Biochemist: How does the starting design sit? It is an antibody Fv against the plasmid pRiA4b ORF-3-like protein of Acholeplasma hippikon.

Target: MNFRLKIEMNNVEEIYPKGLYFVAILPVNITFLQLHKVIMACTNYQDYHQWDFNFNNEFEVKEINKFDLEMRENPFRPGTKFPDLLEAKDTVIKDFFTIMDRFIWISNISGTIQLY

Starting design: VH: EVQLQESGPSLVKPSQTLSLTCSVTGDSVTSRSWSWIRKFPGNKLEYMGYIDSSGETYYHPSLKSRISITRDTSKNQHYLQLSSVTTEDTATYYCANFYRNYWGEGTLVTVSA VL: DIVLTQSPATLSVTPGDSVSLSCRASQSVFIRLHWYQQKSHESPRLLIKYLRTLESGIPSRFSGSGSGTDFTLSINSVETEDFGMYFCQQRRNNLITFGGGTKLEIK

In silico complex, binder last:
Amino acid sequence: MNFRLKIEMNNVEEIYPKGLYFVAILPVNITFLQLHKVIMACTNYQDYHQWDFNFNNEFEVKEINKFDLEMRENPFRPGTKFPDLLEAKDTVIKDFFTIMDRFIWISNISGTIQLY
Amino acid sequence: EVQLQESGPSLVKPSQTLSLTCSVTGDSVTSRSWSWIRKFPGNKLEYMGYIDSSGETYYHPSLKSRISITRDTSKNQHYLQLSSVTTEDTATYYCANFYRNYWGEGTLVTVSA
Amino acid sequence: DIVLTQSPATLSVTPGDSVSLSCRASQSVFIRLHWYQQKSHESPRLLIKYLRTLESGIPSRFSGSGSGTDFTLSINSVETEDFGMYFCQQRRNNLITFGGGTKLEIK
């Protein structure tokens, strides 16, 4: 079983006046870490920037580090609401792409991913 | 190493206030959210409420009129108080942090005349 | 409130059997469904978080599945240490609820 995903890049109109997107056909059971690797390969960006997948500010999927956990329990601003935090290497894409539109944050370019 | 330990009386009379202490070692009581959970004799679990790192509390609606969760930063402890208890409040009481998956050993409180 | 209904209440099996434990939510919890194990005289132990993610140190014979309202904990080849209580838990905003539990016991 595969998803057909449209991946649209934001804020690229200076270089690509009509926008930039690509379509990927991917197994539904790949992880978000694997999806990130595909996006990096398709965009030719080097994989050294922090990244996450954000779903309507309800879920954040990333490579979780120790500061992510500390910030959620002891935020700089008391009462800050954080999305639920999921580990990218352990989270499969089929759990998300059957339900809603999504955003990708890549350090200098962001985008959206949706079933196509 | 983080440890949570519940303490308090094992027997409480009906209509009294149940008071329990959770002692935290290896972590600061003000750096985490702390929850109370109880297990009834029929093996049913009930989430009771929590106190967050800023000191704000959140209580299960069914208990809101009877429950109080507080903390003492100088003793590194947090507390559960449940007023107007009945025999239906007999349970094993746990303190926990779900985010870090910390649990106390639990303490059995029996409400009996 | 969201009610979690677990079935069966008791499941009797022989070590080596594969089993499935059911949890049904009264309204959708999406993937915010977690599974705990509790053995006699022990505190609850987190097994699975967010539908299917195994907690660190949990054997791969445990798995979670389901969607929205219908969830399953599967144990492939039950071992003697697996007997005890199993609870599903949902967490949505500040409203955390547990299911009624399933007792897994030796036949």

Structural biologist: All structures and binding changes here are computed, not measured, and may be mistaken. Numbering is sequential along each chain, and residues without a chain label are the target's.

Heavy-chain Arg32 and Arg100 form salt bridges with Glu70 and Glu73 on a target helix. Light-chain Phe30 and Ile31 lie against Phe59 and Phe96, while light-chain Arg32 and Tyr50 engage Asp84, and light-chain Arg52 pairs with Asp95.

Biochemist: Round one puts lysine in place of heavy-chain Arg32 and histidine in place of heavy-chain Arg100, the partners of those glutamates. What happens?

Structural biologist: The variant is predicted to bind more weakly. No reliable pose emerges, but mostly neutral histidine probably suits the acidic helix poorly.

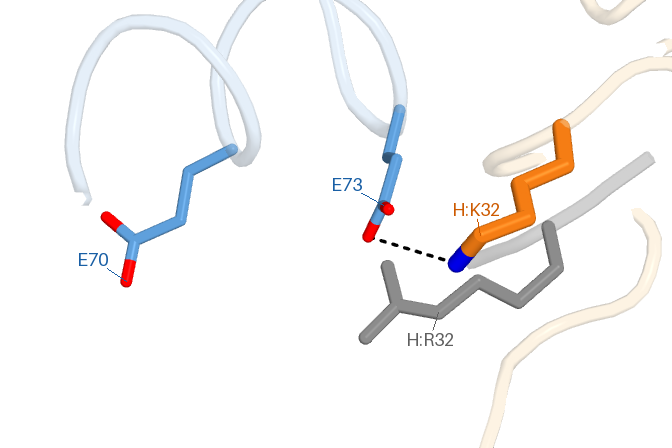
Lysine in place of heavy-chain Arg32 near Glu70 and Glu73, with the old side chain gray, the new orange and target residues blue. These views use one predicted model apiece and draw its polar contacts as dashes; some don't hold up in repeat predictions, and the text doesn't count them.

Biochemist: Next, proline in place of light-chain Ile31, which touches Phe59 and Phe96, and threonine in place of light-chain Leu95, which lacks steady contact?

Structural biologist: Much weaker binding is predicted, with the placement uncertain. Proline may distort the loop and sacrifice hydrophobic packing.

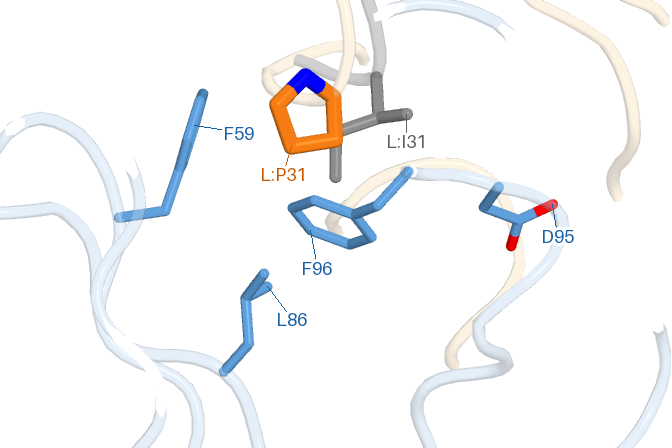
Proline in place of light-chain Ile31, near Phe59 and Phe96.

Biochemist: What about lysine in place of heavy-chain Ser54, which grazes Pro78, with histidine again in place of the glutamate-pairing heavy-chain Arg100?

Structural biologist: This is predicted to bind more weakly. Its contacts are unresolved, though lost salt bridges are again plausible.

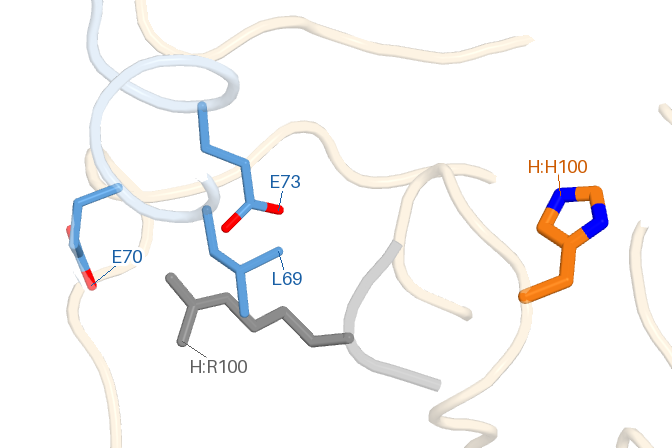
Histidine in place of heavy-chain Arg100, overlaid on the earlier pose near Glu70 and Glu73.

Biochemist: And tyrosine in place of that same heavy-chain Arg100, with isoleucine in place of light-chain Phe30, which touches Phe59, Phe96 and Ile99?

Structural biologist: Predicted binding is far weaker, without a dependable pose. Disturbing both chains' contact patches may compound the cost.

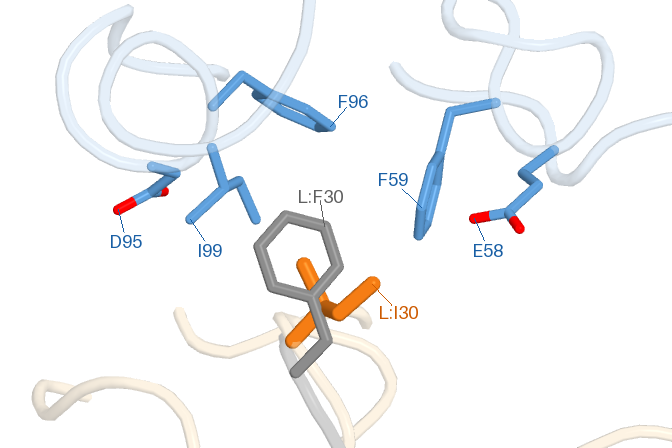
Isoleucine in place of light-chain Phe30, near Phe59, Phe96 and Ile99.

Biochemist: Round five puts leucine in place of heavy-chain Tyr99, which rests on Glu73, and isoleucine in place of light-chain Val29, which lacks steady contact.

Structural biologist: This is predicted to bind more tightly and becomes the current lead. The leucine touches Leu69 as well as Glu73, and the backbone of heavy-chain Ser33 gains a hydrogen bond to Glu73. Leucine may fit the helix better, although the isoleucine, still without steady contact, could help indirectly.

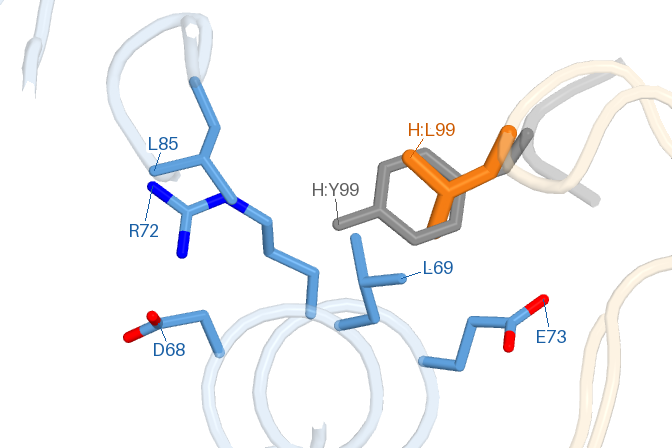
Leucine in place of heavy-chain Tyr99, near Leu69 and Glu73.

Biochemist: Then valine in place of that heavy-chain Leu99, and phenylalanine in place of light-chain Leu51, which brushes Asp95?

Structural biologist: It is predicted to bind more weakly than the current lead. Phenylalanine meets Asp95, but light-chain Ile31 loses that contact. Valine keeps Glu73 yet seems too short for Leu69, and the heavy-chain Ser33 hydrogen bond disappears.

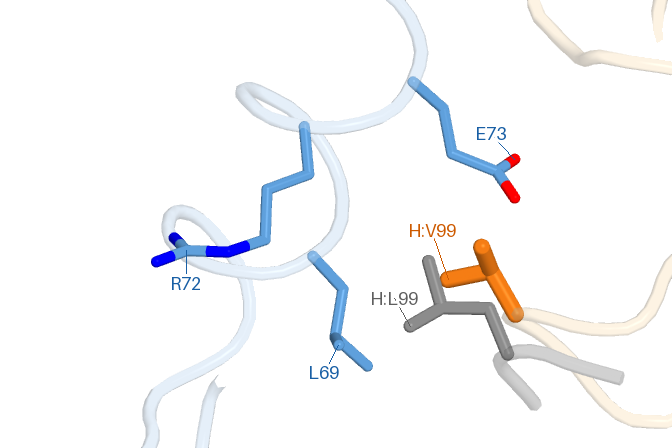
Valine in place of heavy-chain Leu99, near Leu69 and Glu73.

Biochemist: Light-chain Arg32 touches Phe59, pairs with Asp84 and hydrogen-bonds to Glu58's backbone. What about lysine in its place, plus histidine in place of light-chain Thr53, which contacts Asp90?

Structural biologist: The prediction is much weaker binding. Histidine adds contacts with Leu86 and Thr91, and lysine keeps Phe59 and Asp84, but the Glu58 and heavy-chain Ser33 hydrogen bonds vanish. Arginine's broad tip may serve more partners than lysine can.

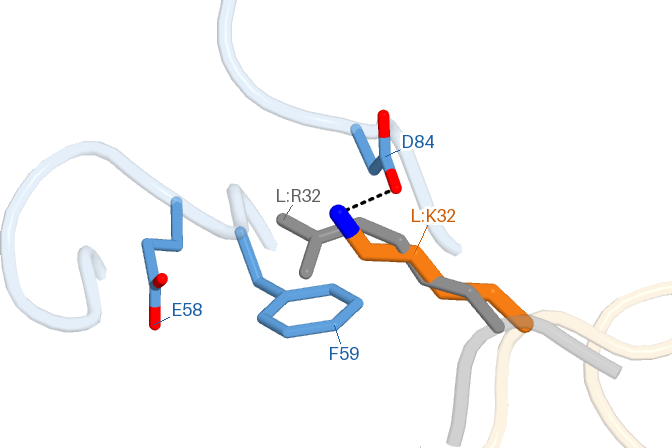
Lysine in place of light-chain Arg32, near Glu58, Phe59 and Asp84.

Biochemist: Round eight has histidine in place of heavy-chain Arg100, now paired with Glu73, and methionine in place of light-chain Leu51, at the edge of Asp95.

Structural biologist: That design is predicted to bind far more weakly, with no trustworthy pose. This histidine has now fared poorly alongside three different mutations, implicating the lost arginine without isolating it.

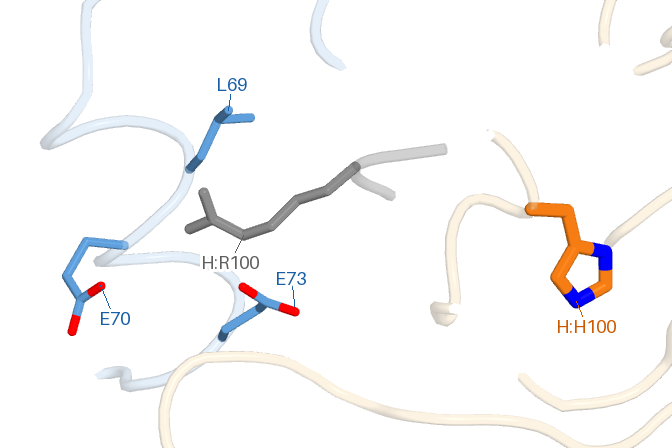
Histidine in place of heavy-chain Arg100, overlaid on the earlier pose near Leu69, Glu70 and Glu73.

Biochemist: Consider leucine in place of light-chain Tyr50, which contacts Phe59, Asp84 and Leu86, and methionine in place of light-chain Arg52, which contacts Val92 and Asp95.

Structural biologist: Predicted binding weakens sharply. The new contacts are uncertain, but neither replacement can supply the old hydrogen bond or salt bridge to the aspartates, a likely cost.

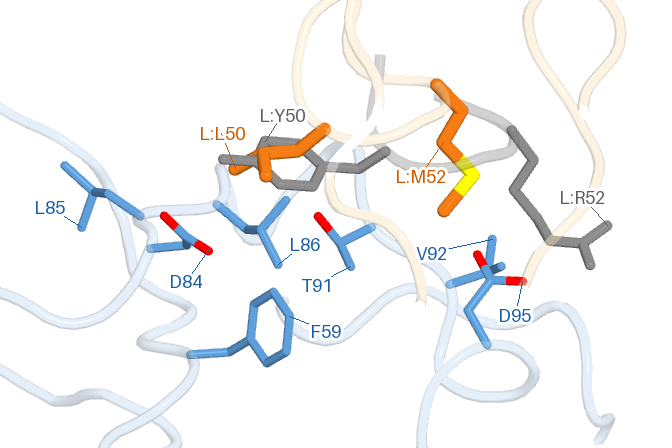
Leucine in place of light-chain Tyr50 and methionine in place of light-chain Arg52, near Asp84, Leu86 and Asp95.

Biochemist: And asparagine in place of both heavy-chain Arg100 and light-chain Arg52, the partners of Glu73 and Asp95?

Structural biologist: The variant is predicted to bind much more weakly and cannot be placed reliably. Short, neutral side chains presumably cannot replace those charge pairs.

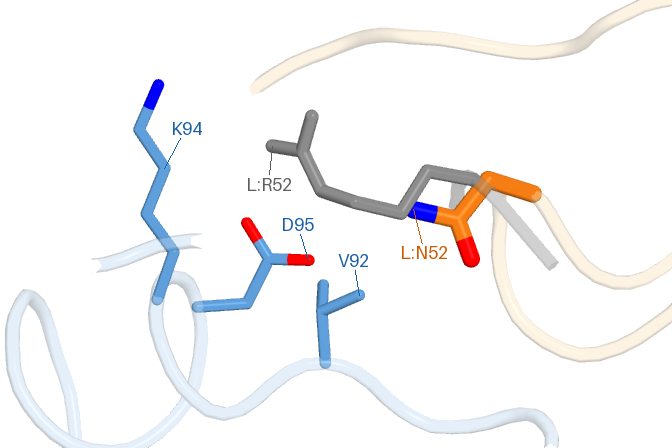
Asparagine in place of light-chain Arg52, near Val92, Lys94 and Asp95.

Biochemist: Round eleven puts arginine in place of heavy-chain Ser31, whose backbone hydrogen-bonds to Asn74, and asparagine in place of heavy-chain Asp52, which has no stable contact.

Structural biologist: Tighter binding is predicted, so both mutations join the current lead. Arginine keeps the backbone bond and adds a salt bridge to Glu70. Both make the binder more positive, which probably suits this acidic surface.

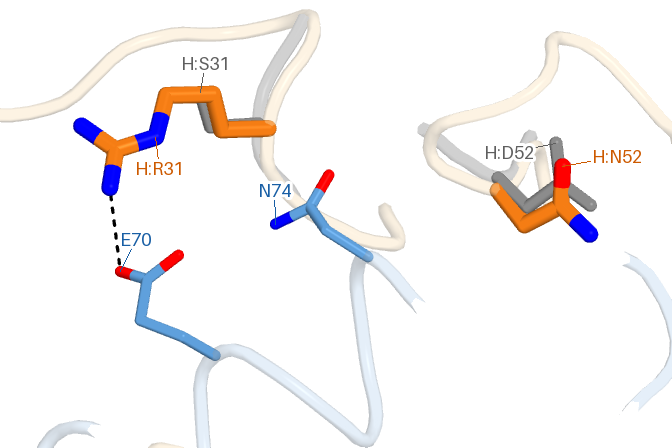
Arginine in place of heavy-chain Ser31 and asparagine in place of heavy-chain Asp52, with Glu70 and Asn74.

Biochemist: What about lysine in place of both that heavy-chain Arg31 and light-chain Phe30, now touching Phe59, Asp95, Ile99 and Met100?

Structural biologist: Predicted binding is about the same, so the current lead stays. The heavy-chain lysine loses the Glu70 bridge. The light-chain lysine packs only against Phe59 but pairs with Glu58, perhaps offsetting the losses.

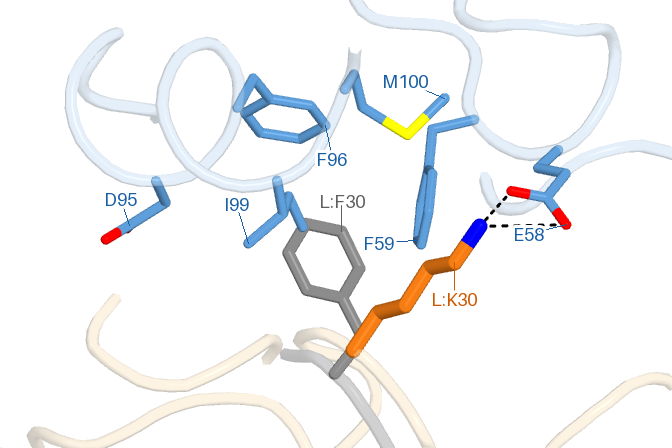
Lysine in place of light-chain Phe30, near Glu58, Phe59 and Ile99.

Biochemist: Then tyrosine in place of the same light-chain Phe30, with lysine in place of heavy-chain Arg100, currently contacting Leu69, Glu70 and Glu73?

Structural biologist: This one is predicted to bind more weakly. Tyrosine keeps most of the packing, but lysine makes no lasting contact, and neighboring bonds to Glu73 and Asn74 disappear. Positive charge alone seems insufficient there.

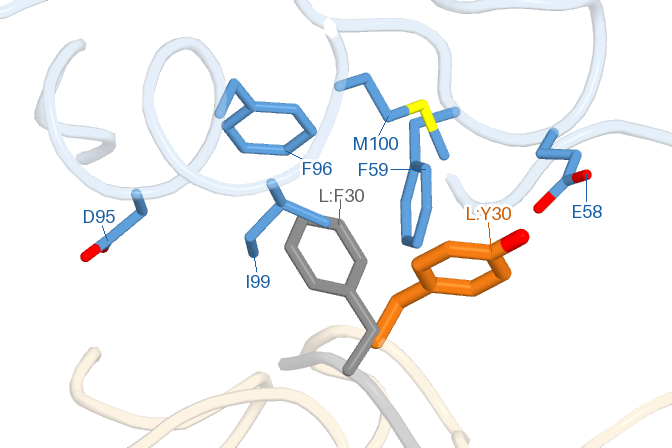
Tyrosine in place of light-chain Phe30, near Phe59, Ile99 and Met100.

Biochemist: How about valine in place of light-chain Phe30, on that hydrophobic patch, and tyrosine in place of light-chain Arg32, which engages Glu58, Phe59 and Asp84?

Structural biologist: Far weaker binding is predicted, with no convincing pose. Valine offers less packing surface and tyrosine cannot form the salt bridge; either could matter.

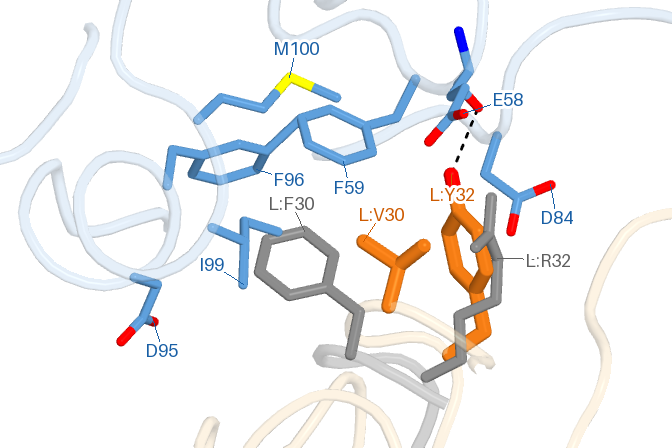
Valine in place of light-chain Phe30 and tyrosine in place of light-chain Arg32, near Phe59, Asp84 and Ile99.

Biochemist: Round fifteen puts glutamine in place of heavy-chain Ser33, whose backbone bonds to Glu73, and alanine in place of heavy-chain Ser53, which hydrogen-bonds to Asn74 and Glu73's backbone.

Structural biologist: The result is predicted to bind more tightly and becomes the current lead. Glutamine keeps the bond and lies against Glu73. Alanine touches Asn74 and bonds backbone to backbone with Glu73, while heavy-chain Glu56 reaches Pro78. Closer packing may outweigh losing the salt bridges of heavy-chain Arg32 and the Asn74 bond of heavy-chain Arg31.

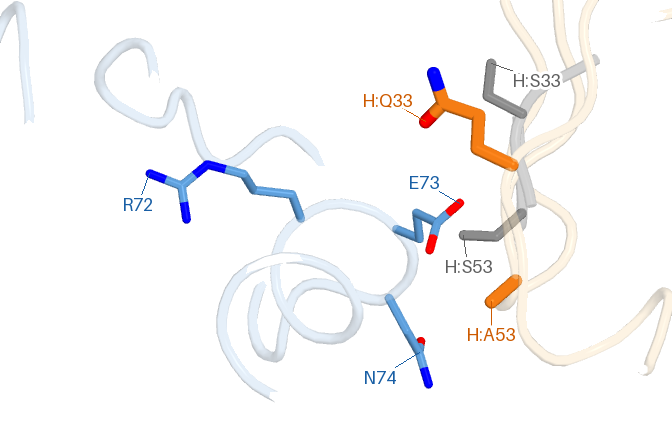
Glutamine in place of heavy-chain Ser33 and alanine in place of heavy-chain Ser53, near Glu73 and Asn74.

Biochemist: Which design is best overall?

Structural biologist: That one, which is predicted to bind far more tightly than the start. It carries forward heavy-chain Arg31, Gln33, Asn52, Ala53 and Leu99, plus light-chain Ile29.

Final design: VH: EVQLQESGPSLVKPSQTLSLTCSVTGDSVTRRQWSWIRKFPGNKLEYMGYINASGETYYHPSLKSRISITRDTSKNQHYLQLSSVTTEDTATYYCANFLRNYWGEGTLVTVSA VL: DIVLTQSPATLSVTPGDSVSLSCRASQSIFIRLHWYQQKSHESPRLLIKYLRTLESGIPSRFSGSGSGTDFTLSINSVETEDFGMYFCQQRRNNLITFGGGTKLEIK

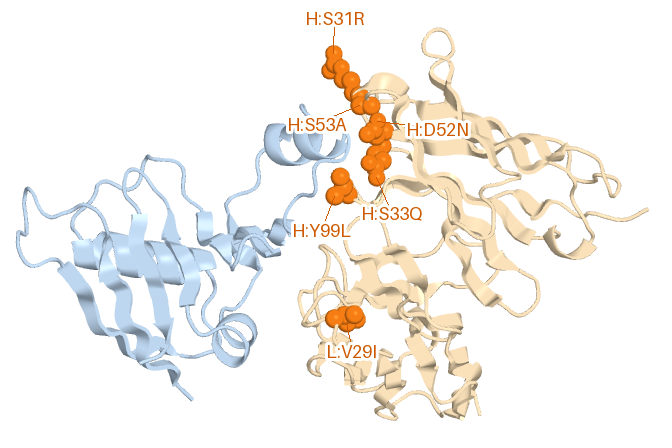
The final complex, with the target pale blue, the binder pale orange and changed side chains as orange spheres.

Biochemist: So what does this target want from a binder?

Structural biologist: The predictions favor arginines facing its acidic residues, with packing alongside. Around Leu69 and Glu73, that means heavy-chain Arg100, the hydrophobic reach of heavy-chain Leu99, and close backbone contacts from heavy-chain Gln33 and Ala53. Around Phe59, Asp84 and Asp95, they favor light-chain Arg32 and Arg52, hydrophobic light-chain Ile31, and the hydrogen-bonding aromatic light-chain Tyr50. Light-chain position 30 suits phenylalanine but appears to tolerate lysine.

They argue against replacing heavy-chain Arg100 or light-chain Arg32, even with lysine, neutralizing light-chain Arg52, shortening heavy-chain Leu99, or putting proline at light-chain position 31. Because every mutation came paired with another, each preference remains an inference.